# Reading side-chain replacements in a minibinder against an ADF-H domain

The starting design is a 76-residue helical minibinder set against an ADF-H domain-containing protein from Sar. All structures and binding effects here are computed, and only experiments could confirm them.

Target sequence: MLGVQTVDDCVTTYNNMKLKHNHRYIIYSIKDNKTIEIEKQADKSKTYDDFLKELPEEEPRYAVVDVPYDTDDGRPQSKLVFFFWAPDTAKVKPKMVYASSKDILKKKLEGLAKEIQANDVSELAYDNVVTELKRK

Starting binder sequence: SEEEEEIREMRRELRRLARRFRRRTGDEEIRRSLSNEEFMEFVANDPELLFILRQLLKQGDVRMIRLVVRYVRANQ

The predicted pose of the binder on its target:
């Protein structure tokens, strides 16, 4: 079998997140360079900072996060953001596998507001992410 | 066999994507590697690299394509 596949739960759980607003984040990993699976998921009692703490320092991951923020006029908003965490400290082969497999997952996840690729934690700082969400 | 035919089709697609990409890219390192037959054959004969490079060329991810180029050169 050539290429990486998703487990059905990857898409089903995301759809519940989108429609029922029951998650703060879902974190995905690739098992054995073959299968994209949910590694971790969290309800809305968790924060954006809790999401950041879940990311391994030296390994890639995908994630979807329901990012809450206030608009410039003070109205609460949230957006579903796809993250490709590809740290500079990660080994080359895993980065290549995750980078090449990204669209296999992402194309099945409808309704994402933004995709953010980050190579270090500073790119994931909440203020930077919100700035990106406020851009078109 | 069906598997052999699928791999042959993937190799043809890789070559098409590589030709398209090297005409458009400003990255000299990538262009040279995608024009190099030894490089292309090495990738084409490794099913994992074949999948990876084909997907990255479809995406147009210059940074990750450069990473693949350097990885292959280090392992040739």
């Amino acid at each position: 079998m050539l290429g990486v596949q998703t487990v059905d739960d990857c898409v089903t759980t995301y759809n519940n997140m989108k429609l029922k607003h029951n998650h703060r984040y879902i974190i995905y990993s690739i098992k054995d360079n073959k299968t994209i699976e949910i590694e971790k998921q969290a309800d809305k009692s968790k924060t954006y900072d809790d999401f950041l703490k879940e990311l391994p320092e030296e390994e890639p991951r995908y994630a979807v996060v329901d990012v809450p923020y206030d608009t410039d006029d003070g109205r609460p908003q949230s957006k579903l953001v796809f993250f490709f965490w590809a740290p500079d400290t990660a080994k080359v082969k895993p980065k290549m596998v995750y980078a090449s497999s990204k669209d296999i997952l992402k194309k099945k996840l409808e309704g994402l507001a933004k995709e953010i690729q980050a190579n270090d934690v500073s790119e994931l700082a909440y203020d930077n992410v919100v700035t990106e969400l406020k851009r078109k | 066999s069906e598997e052999e035919e699928e791999i042959r089709e993937m190799r043809r697609e890789l070559r098409r994507l590589a030709r398209r990409f090297r005409r458009r890219t400003g990255d000299e390192e990538i262009r040279r590697s995608l024009s190099n037959e030894e490089f292309m054959e090495f990738v084409a004969n490794d099913p994992e690299l074949l999948f990876i490079l084909r997907q990255l060329l479809k995406q147009g991810d210059v940074r990750m394509i450069r990473l693949v180029v350097r990885y292959v050169r280090a392992n040739q």

Binder helices 4 and 5 lie across a target helix. From helix 4, Ile52, Gln55, Leu56 and Gln59 cover target Met96, Ala99, Ser100 and Asp103. From helix 5, Met64, Leu67, Val68 and Tyr71 cover target Val92, Lys95, Met96 and Ala99. Binder Glu48 makes a salt bridge with target Lys93 and a hydrogen bond to Asn33. Binder Phe51 touches target Gly3 and Ile104, while Ile7 and Met10 of helix 1 rest on target Leu2.

Each candidate carries replacements in the binder and is compared with the reference, the best design so far.

## Candidate 1: p.Leu49Asp

Problem: What does an acid at position 49 of helix 4 do?

Solution: p.Leu49Asp underperforms in silico and is dropped. Leu49 only grazes target Met96, and Asp49 finds no lasting partner. An unpaired charge near this nonpolar residue may be costly.

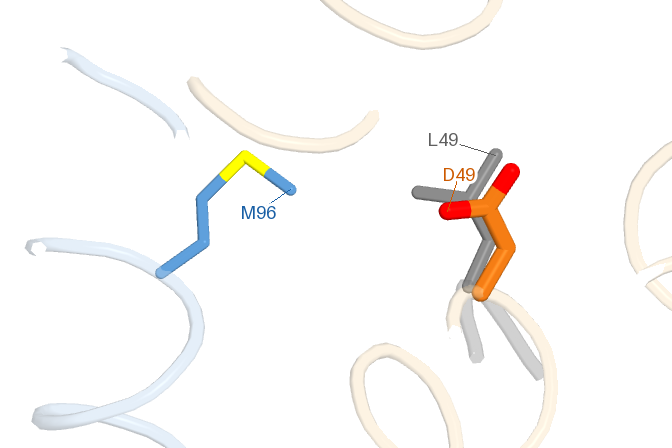
p.Leu49Asp beside target Met96, with the old side chain gray, the new one orange and target residues blue. Dashes in these pictures mark polar contacts in a single prediction; the discussion ignores those that don't recur across predictions.

## Candidate 2: p.Glu3Tyr

Problem: How does an aromatic ring near the start of helix 1 fare?

Solution: p.Glu3Tyr is computed to be about neutral, so the reference stays. Glu3 has no steady partner, whereas Tyr3 rests on target Leu2. That peripheral contact apparently adds little.

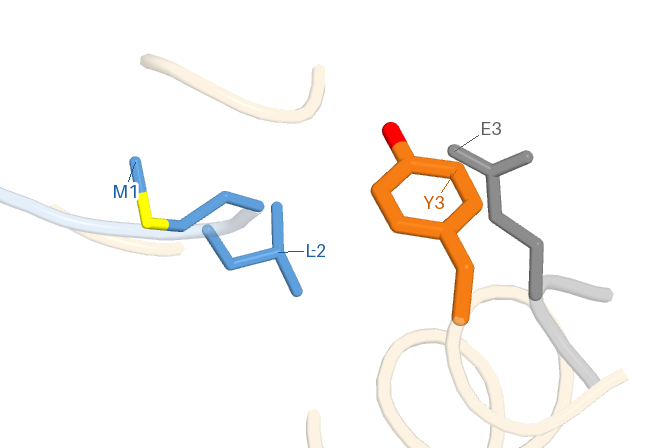
p.Glu3Tyr with target Met1 and Leu2.

## Candidate 3: p.Leu56Met and p.Leu67Val

Problem: What follows from reshaping nonpolar side chains on helices 4 and 5?

Solution: The pair gives a poorer predicted binder and is discarded. Met56 keeps leucine's contacts with target Ala99 and Ser100, and binder Phe51 gains Ser100. The shorter Val67 holds target Met96 but loses Val92 and Lys95. Either replacement could be responsible.

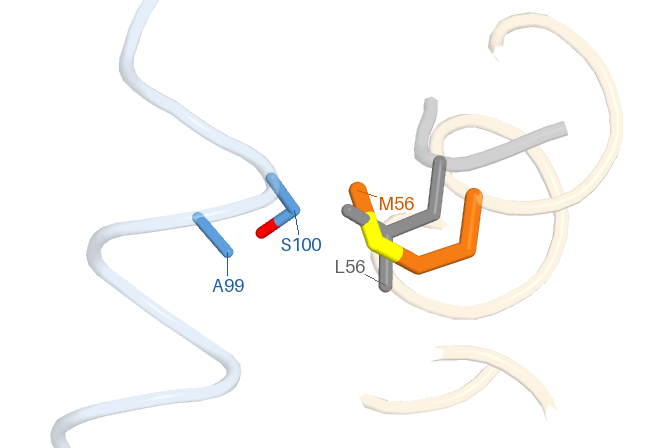
p.Leu56Met with target Ala99 and Ser100.

## Candidate 4: p.Met64Gln and p.Leu67Met

Problem: How do an amide and a flexible nonpolar chain suit helix 5?

Solution: The modelled interaction gets stronger, and this becomes the reference. Gln64 preserves the contact with target Ala99 and adds a hydrogen bond to Gln117, which methionine's side chain cannot donate. Met67 covers target Val92, Lys95 and Met96, as leucine does. Binder Gln59 also gains a hydrogen bond to the target Ser100 backbone. The new bonds may help, but neither replacement can be credited alone.

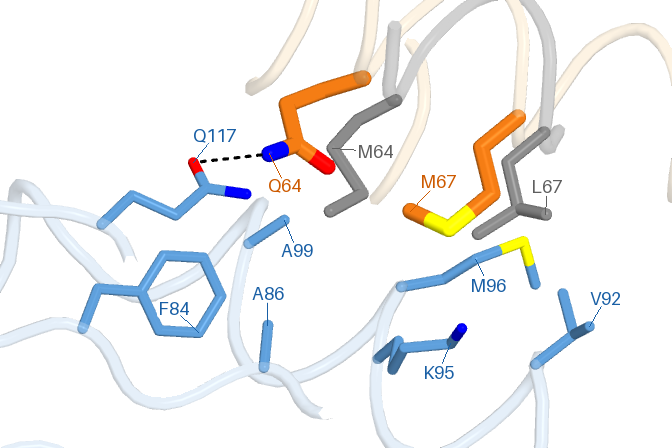
p.Met64Gln and p.Leu67Met among target residues including Val92, Lys95, Met96, Ala99 and Gln117.

## Candidate 5: p.Ile52Thr, p.Gln59Lys and p.Met67Tyr

Problem: What happens with a hydroxyl, a positive charge and a ring at these positions?

Solution: This candidate is predicted to bind far worse and is set aside. In the reference, Ile52 and Met67 both cover target Met96, and Gln59 hydrogen-bonds to the target backbone at Ala99 and Ser100. No reliable binding arrangement emerges for the candidate, so its contacts cannot explain the loss.

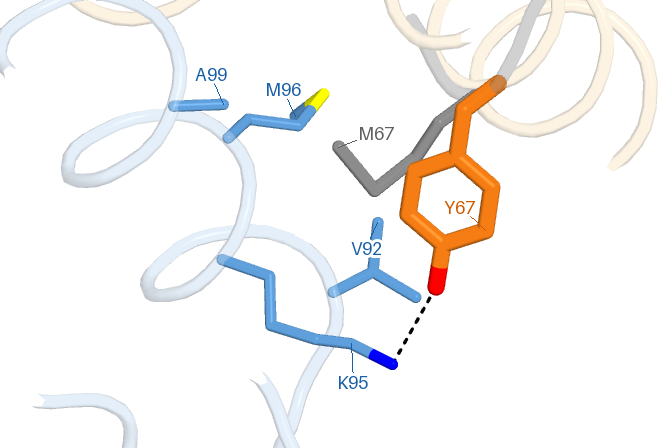
p.Met67Tyr with target Val92, Lys95, Met96 and Ala99.

## Candidate 6: p.Phe51Tyr, p.Leu56Val and p.Tyr71Gln

Problem: What comes of adding a hydroxyl, shortening a leucine and removing a ring?

Solution: The combination is computed to be strongly unfavorable and is not kept. Tyr51 adds target Leu2 to its Gly3 contact, while Val56 and Gln71 keep their predecessors' partners. Elsewhere, binder Arg63 pairs with target Glu123 and Gln64 touches Phe84, but Met10 loses target Leu2 and Met67 loses Val92. Smaller side chains may cover the same partners less fully, though the contacts single out no cause.

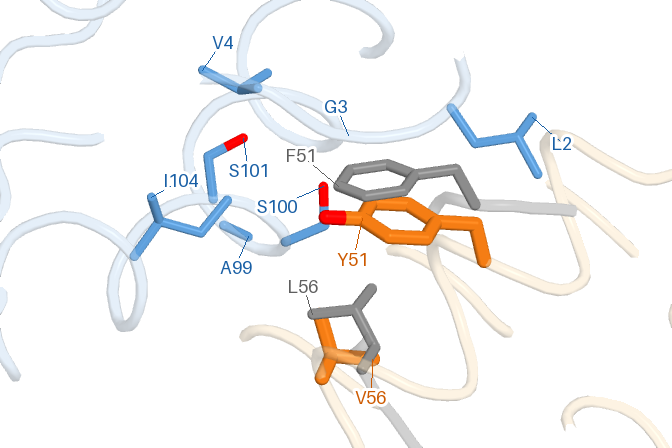
p.Phe51Tyr and p.Leu56Val among target residues including Leu2, Gly3, Ala99 and Ser100.

## Candidate 7: p.Tyr71Ile

Problem: How does a branched aliphatic side chain fare at position 71?

Solution: p.Tyr71Ile makes a much poorer predicted binder, and the reference stands. Tyr71 lies on target Val92 and Met96, whereas the candidate cannot be placed with confidence. Nonpolar character alone seems insufficient, and tyrosine's broad, flat ring probably matters.

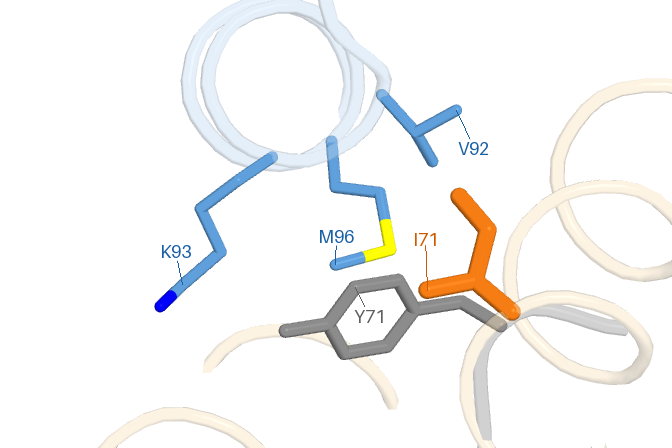
p.Tyr71Ile laid onto the earlier design's pose, with target Val92, Lys93 and Met96.

## Candidate 8: p.Glu6Met, p.Ile52Leu and p.Tyr71Trp

Problem: What do these nonpolar replacements in helices 1, 4 and 5 do?

Solution: Together they underperform badly in silico and are dropped. Glu6 merely brushes target Leu2 in the reference, but Ile52 and Tyr71 both sit on target Met96. Altered branching or a larger ring might disturb that fit, although the candidate's placement is too uncertain to tell.

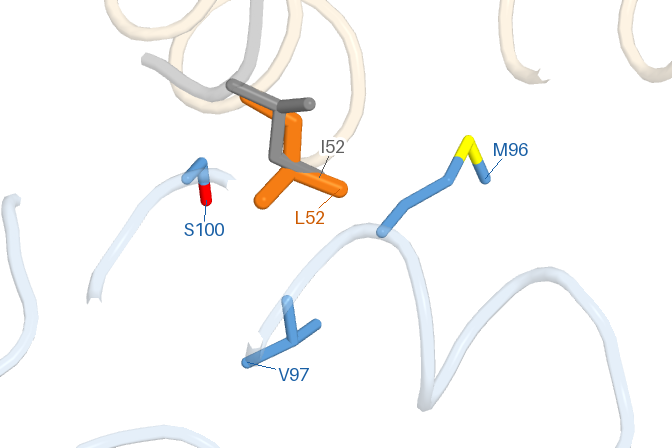
p.Ile52Leu with target Met96, Val97 and Ser100.

## Candidate 9: p.Gln55Asn

Problem: What is the effect of shortening this helix 4 amide by one carbon?

Solution: p.Gln55Asn is predicted to bind better and becomes the reference. Gln55 simply rests against target Ser100. Asn55 keeps that contact and hydrogen-bonds to the Ser100 backbone, while binder Gln59 gives up its own bond there. The shorter, less flexible amide may be better placed for the job.

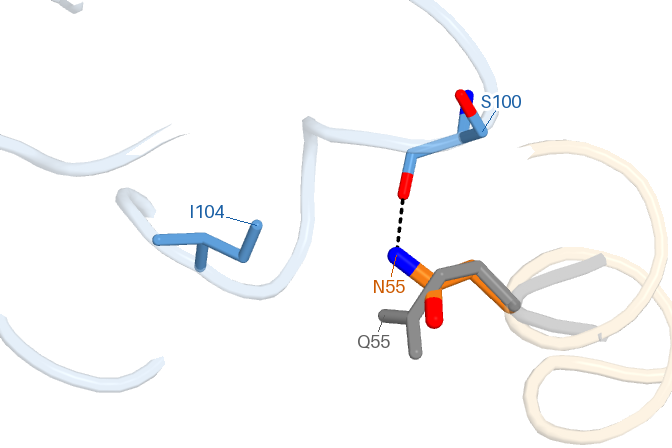
p.Gln55Asn with target Ser100 and Ile104.

## Candidate 10: p.Glu3Tyr

Problem: How does tyrosine at position 3 fare in the current reference?

Solution: Predicted binding is essentially unchanged, and the replacement is not kept. Here Glu3 hydrogen-bonds to the backbone of target Met1, whereas Tyr3 only skims Met1 and Leu2. That bond appears dispensable.

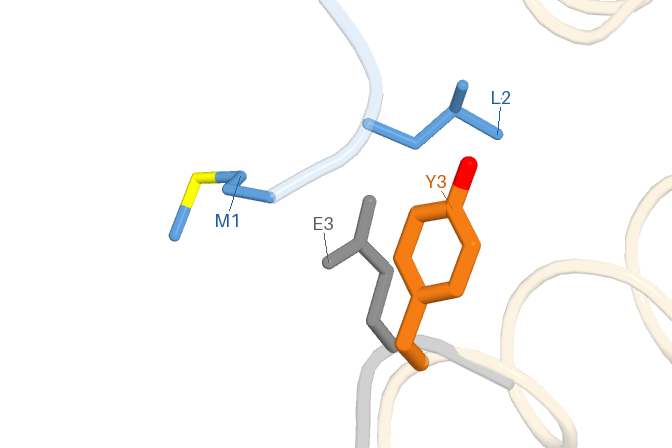
p.Glu3Tyr beside target Met1 and Leu2.

## Candidate 11: p.Glu3Tyr, p.Arg20Glu and p.Phe51Val

Problem: What happens when that tyrosine joins a charge reversal and a smaller residue 51?

Solution: The candidate outperforms the reference in silico and takes its place. Tyr3 loses the bond to target Met1, and position 20 has no steady target contact before or after. Phe51 touches target Gly3, Val4 and Ile104 in the outgoing reference, while Val51 touches only Gly3. Binder Glu6 now meets target Met1 and hydrogen-bonds to the Leu2 backbone. Less bulk may let the target's N-terminus settle against helix 1, but the charge reversal could also contribute.

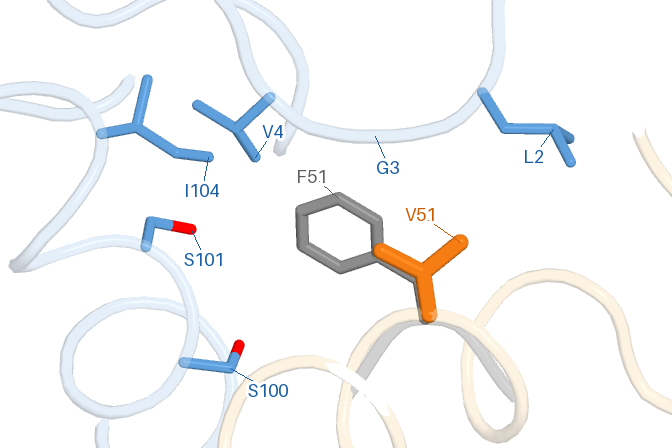
p.Phe51Val among target residues including Leu2, Gly3, Val4 and Ile104.

## Candidate 12: p.Leu56Met

Problem: What does methionine at position 56 do on its own?

Solution: With p.Leu56Met the modelled interaction gets weaker, so leucine stays. Met56 retains target Ala99 and Ser100 and even reaches Met96. The contacts alone do not explain the loss, but leucine's compact, branched shape may fit these small residues better.

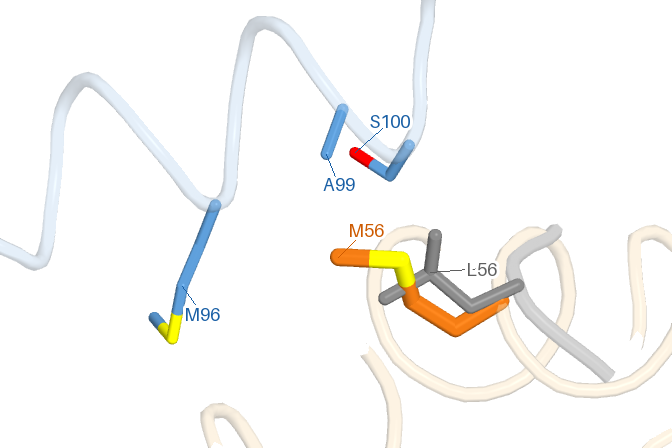
p.Leu56Met with target Met96, Ala99 and Ser100.

## Candidate 13: p.Leu56Arg

Problem: How does a long, charged side chain fare at the same position?

Solution: p.Leu56Arg is computed to be highly unfavorable and is discarded. Leu56 fits against target Ala99 and Ser100, while the candidate has no dependable modelled position. Arginine probably brings too much length and an unpaired charge to this central site.

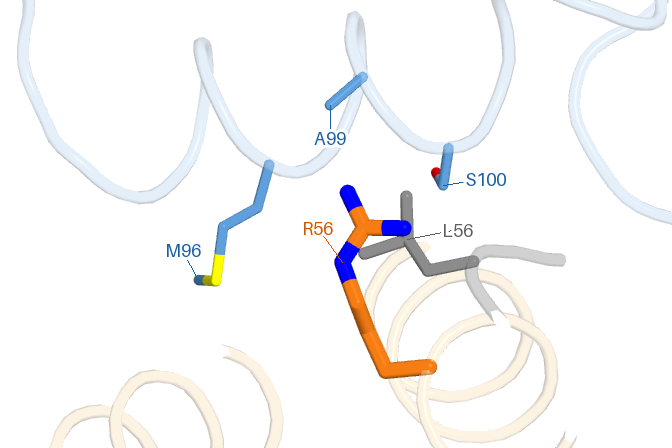
p.Leu56Arg with target Met96, Ala99 and Ser100.

## Candidate 14: p.Met67Leu and p.Val68Ala

Problem: What follows from restoring leucine and trimming its neighbor on helix 5?

Solution: The pair performs about equally in silico, and the reference holds. Leu67 keeps target Val92 and Met96 but loses Lys95, and Ala68 retains only a faint touch on Met96. Binder Glu48 stops nestling against target Lys93, and Gln64 loses its bond to Gln117. The contacts do not show why these losses cost so little.

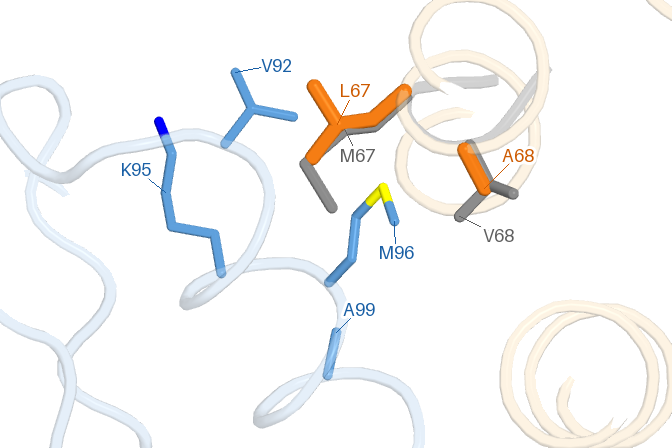
p.Met67Leu and p.Val68Ala with target Val92, Lys95, Met96 and Ala99.

## Candidate 15: p.Phe42Tyr and p.Asn75Arg

Problem: What do a hydroxyl in helix 3 and a charge late in helix 5 do?

Solution: Predicted binding stays about level, and neither is carried forward. Both positions lack steady target contacts before and after, which probably explains the indifference.

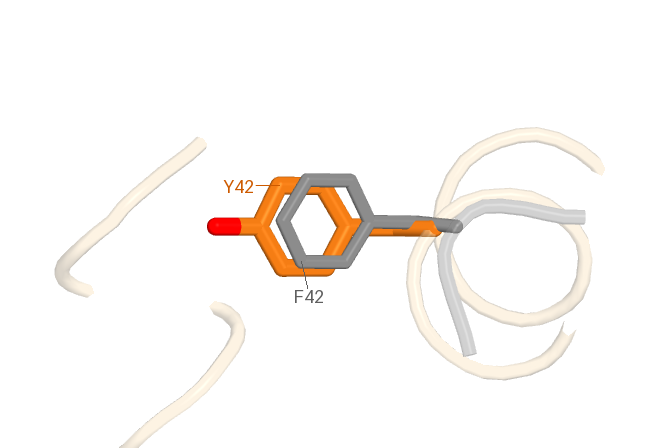
p.Phe42Tyr, with no target residue near enough to draw.

## Candidate 16: p.Ile7Val, p.Leu49Glu and p.Ile52Thr

Problem: What comes of shrinking both isoleucines and adding an acid?

Solution: This candidate is predicted to bind worse and is dropped. Val7 still touches target Leu2, and Thr52 still touches Met96 and Ser100. Glu49 trades leucine's faint Met96 contact for a salt bridge with target Lys93, but binder Glu48 loses its bond to Asn33 and its close fit against Lys93. Competing acids or thinner nonpolar cover could be responsible.

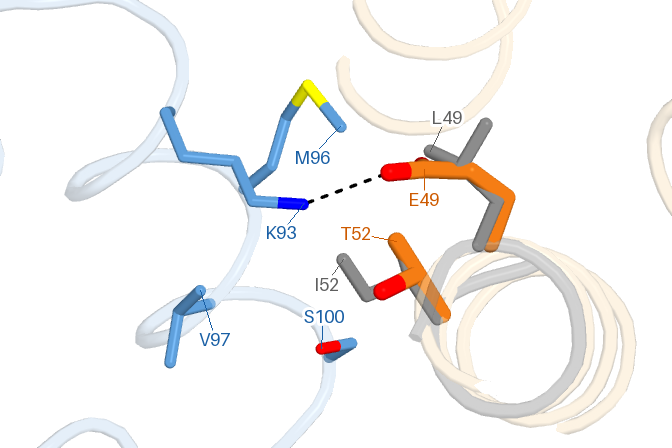
p.Leu49Glu and p.Ile52Thr with target Lys93, Met96, Val97 and Ser100.

## Candidate 17: p.Phe42Tyr, p.Val51Trp and p.Met67Leu

Problem: How does tryptophan at position 51 fare alongside these earlier replacements?

Solution: The modelled interaction gets much weaker, and the reference remains. Trp51 extends beyond target Gly3 to Leu2 and Ile104, while binder Glu6 loses Met1 and its bond to Leu2. Leu67 loses target Lys95, Gln64 loses Gln117, and Tyr42 stays out of contact. The other replacements both appear in neutral candidates, so crowding by tryptophan is the likeliest cause, though it is not tested alone.

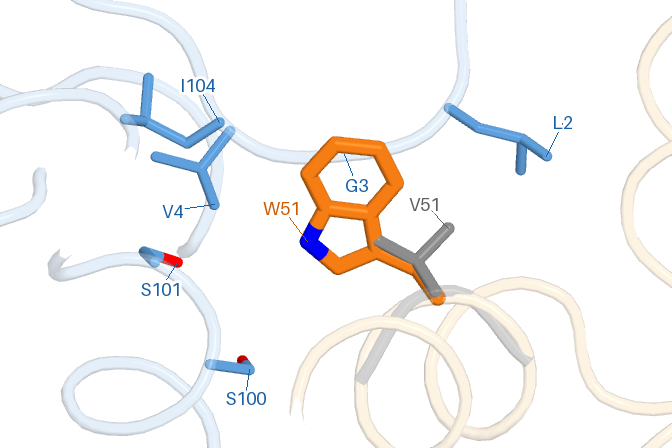
p.Val51Trp among target residues including Leu2, Gly3 and Ile104.

## The final design

Candidate 11 is the best overall, carrying p.Glu3Tyr, p.Arg20Glu, p.Phe51Val, p.Gln55Asn, p.Met64Gln and p.Leu67Met. It is predicted to bind far better than the starting design, and its interface is modelled with confidence.

Final binder sequence: SEYEEEIREMRRELRRLAREFRRRTGDEEIRRSLSNEEFMEFVANDPELLVILRNLLKQGDVRQIRMVVRYVRANQ

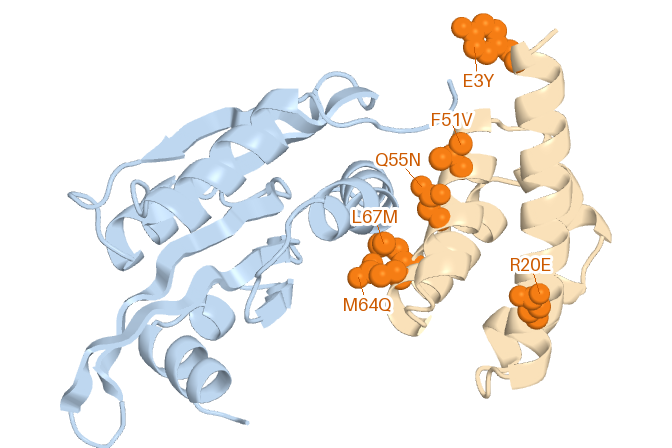
The final complex, with the target pale blue, the binder pale orange and side chains that differ from the start as orange spheres.

## What this target wants from a binder

The predictions favor closely fitted, largely nonpolar cover over the target helix from Val92 to Ser100. Binder Tyr71 on target Val92 and Met96, and Leu56 on Ala99 and Ser100, have the clearest support from single replacements. Ile52 is also worth keeping, although it only changes in combinations. Methionine suits position 67, with leucine and a smaller residue 68 tolerated together.

Around this core, the predictions favor a short amide at binder position 55 for the target Ser100 backbone. The best design also places Gln59 at target Ala99 and Asp103, Gln64 at Gln117, and Glu48 at Lys93 and Asn33. A small nonpolar residue 51 seems to leave room for the target's N-terminus to meet binder Glu6, Ile7 and Met10.

The predictions disfavor methionine or arginine at binder position 56, isoleucine at 71, aspartate at 49 and probably tryptophan at 51. The replacements tried at 3, 42 and 75 make little difference, and an added contact does not by itself mean better predicted binding.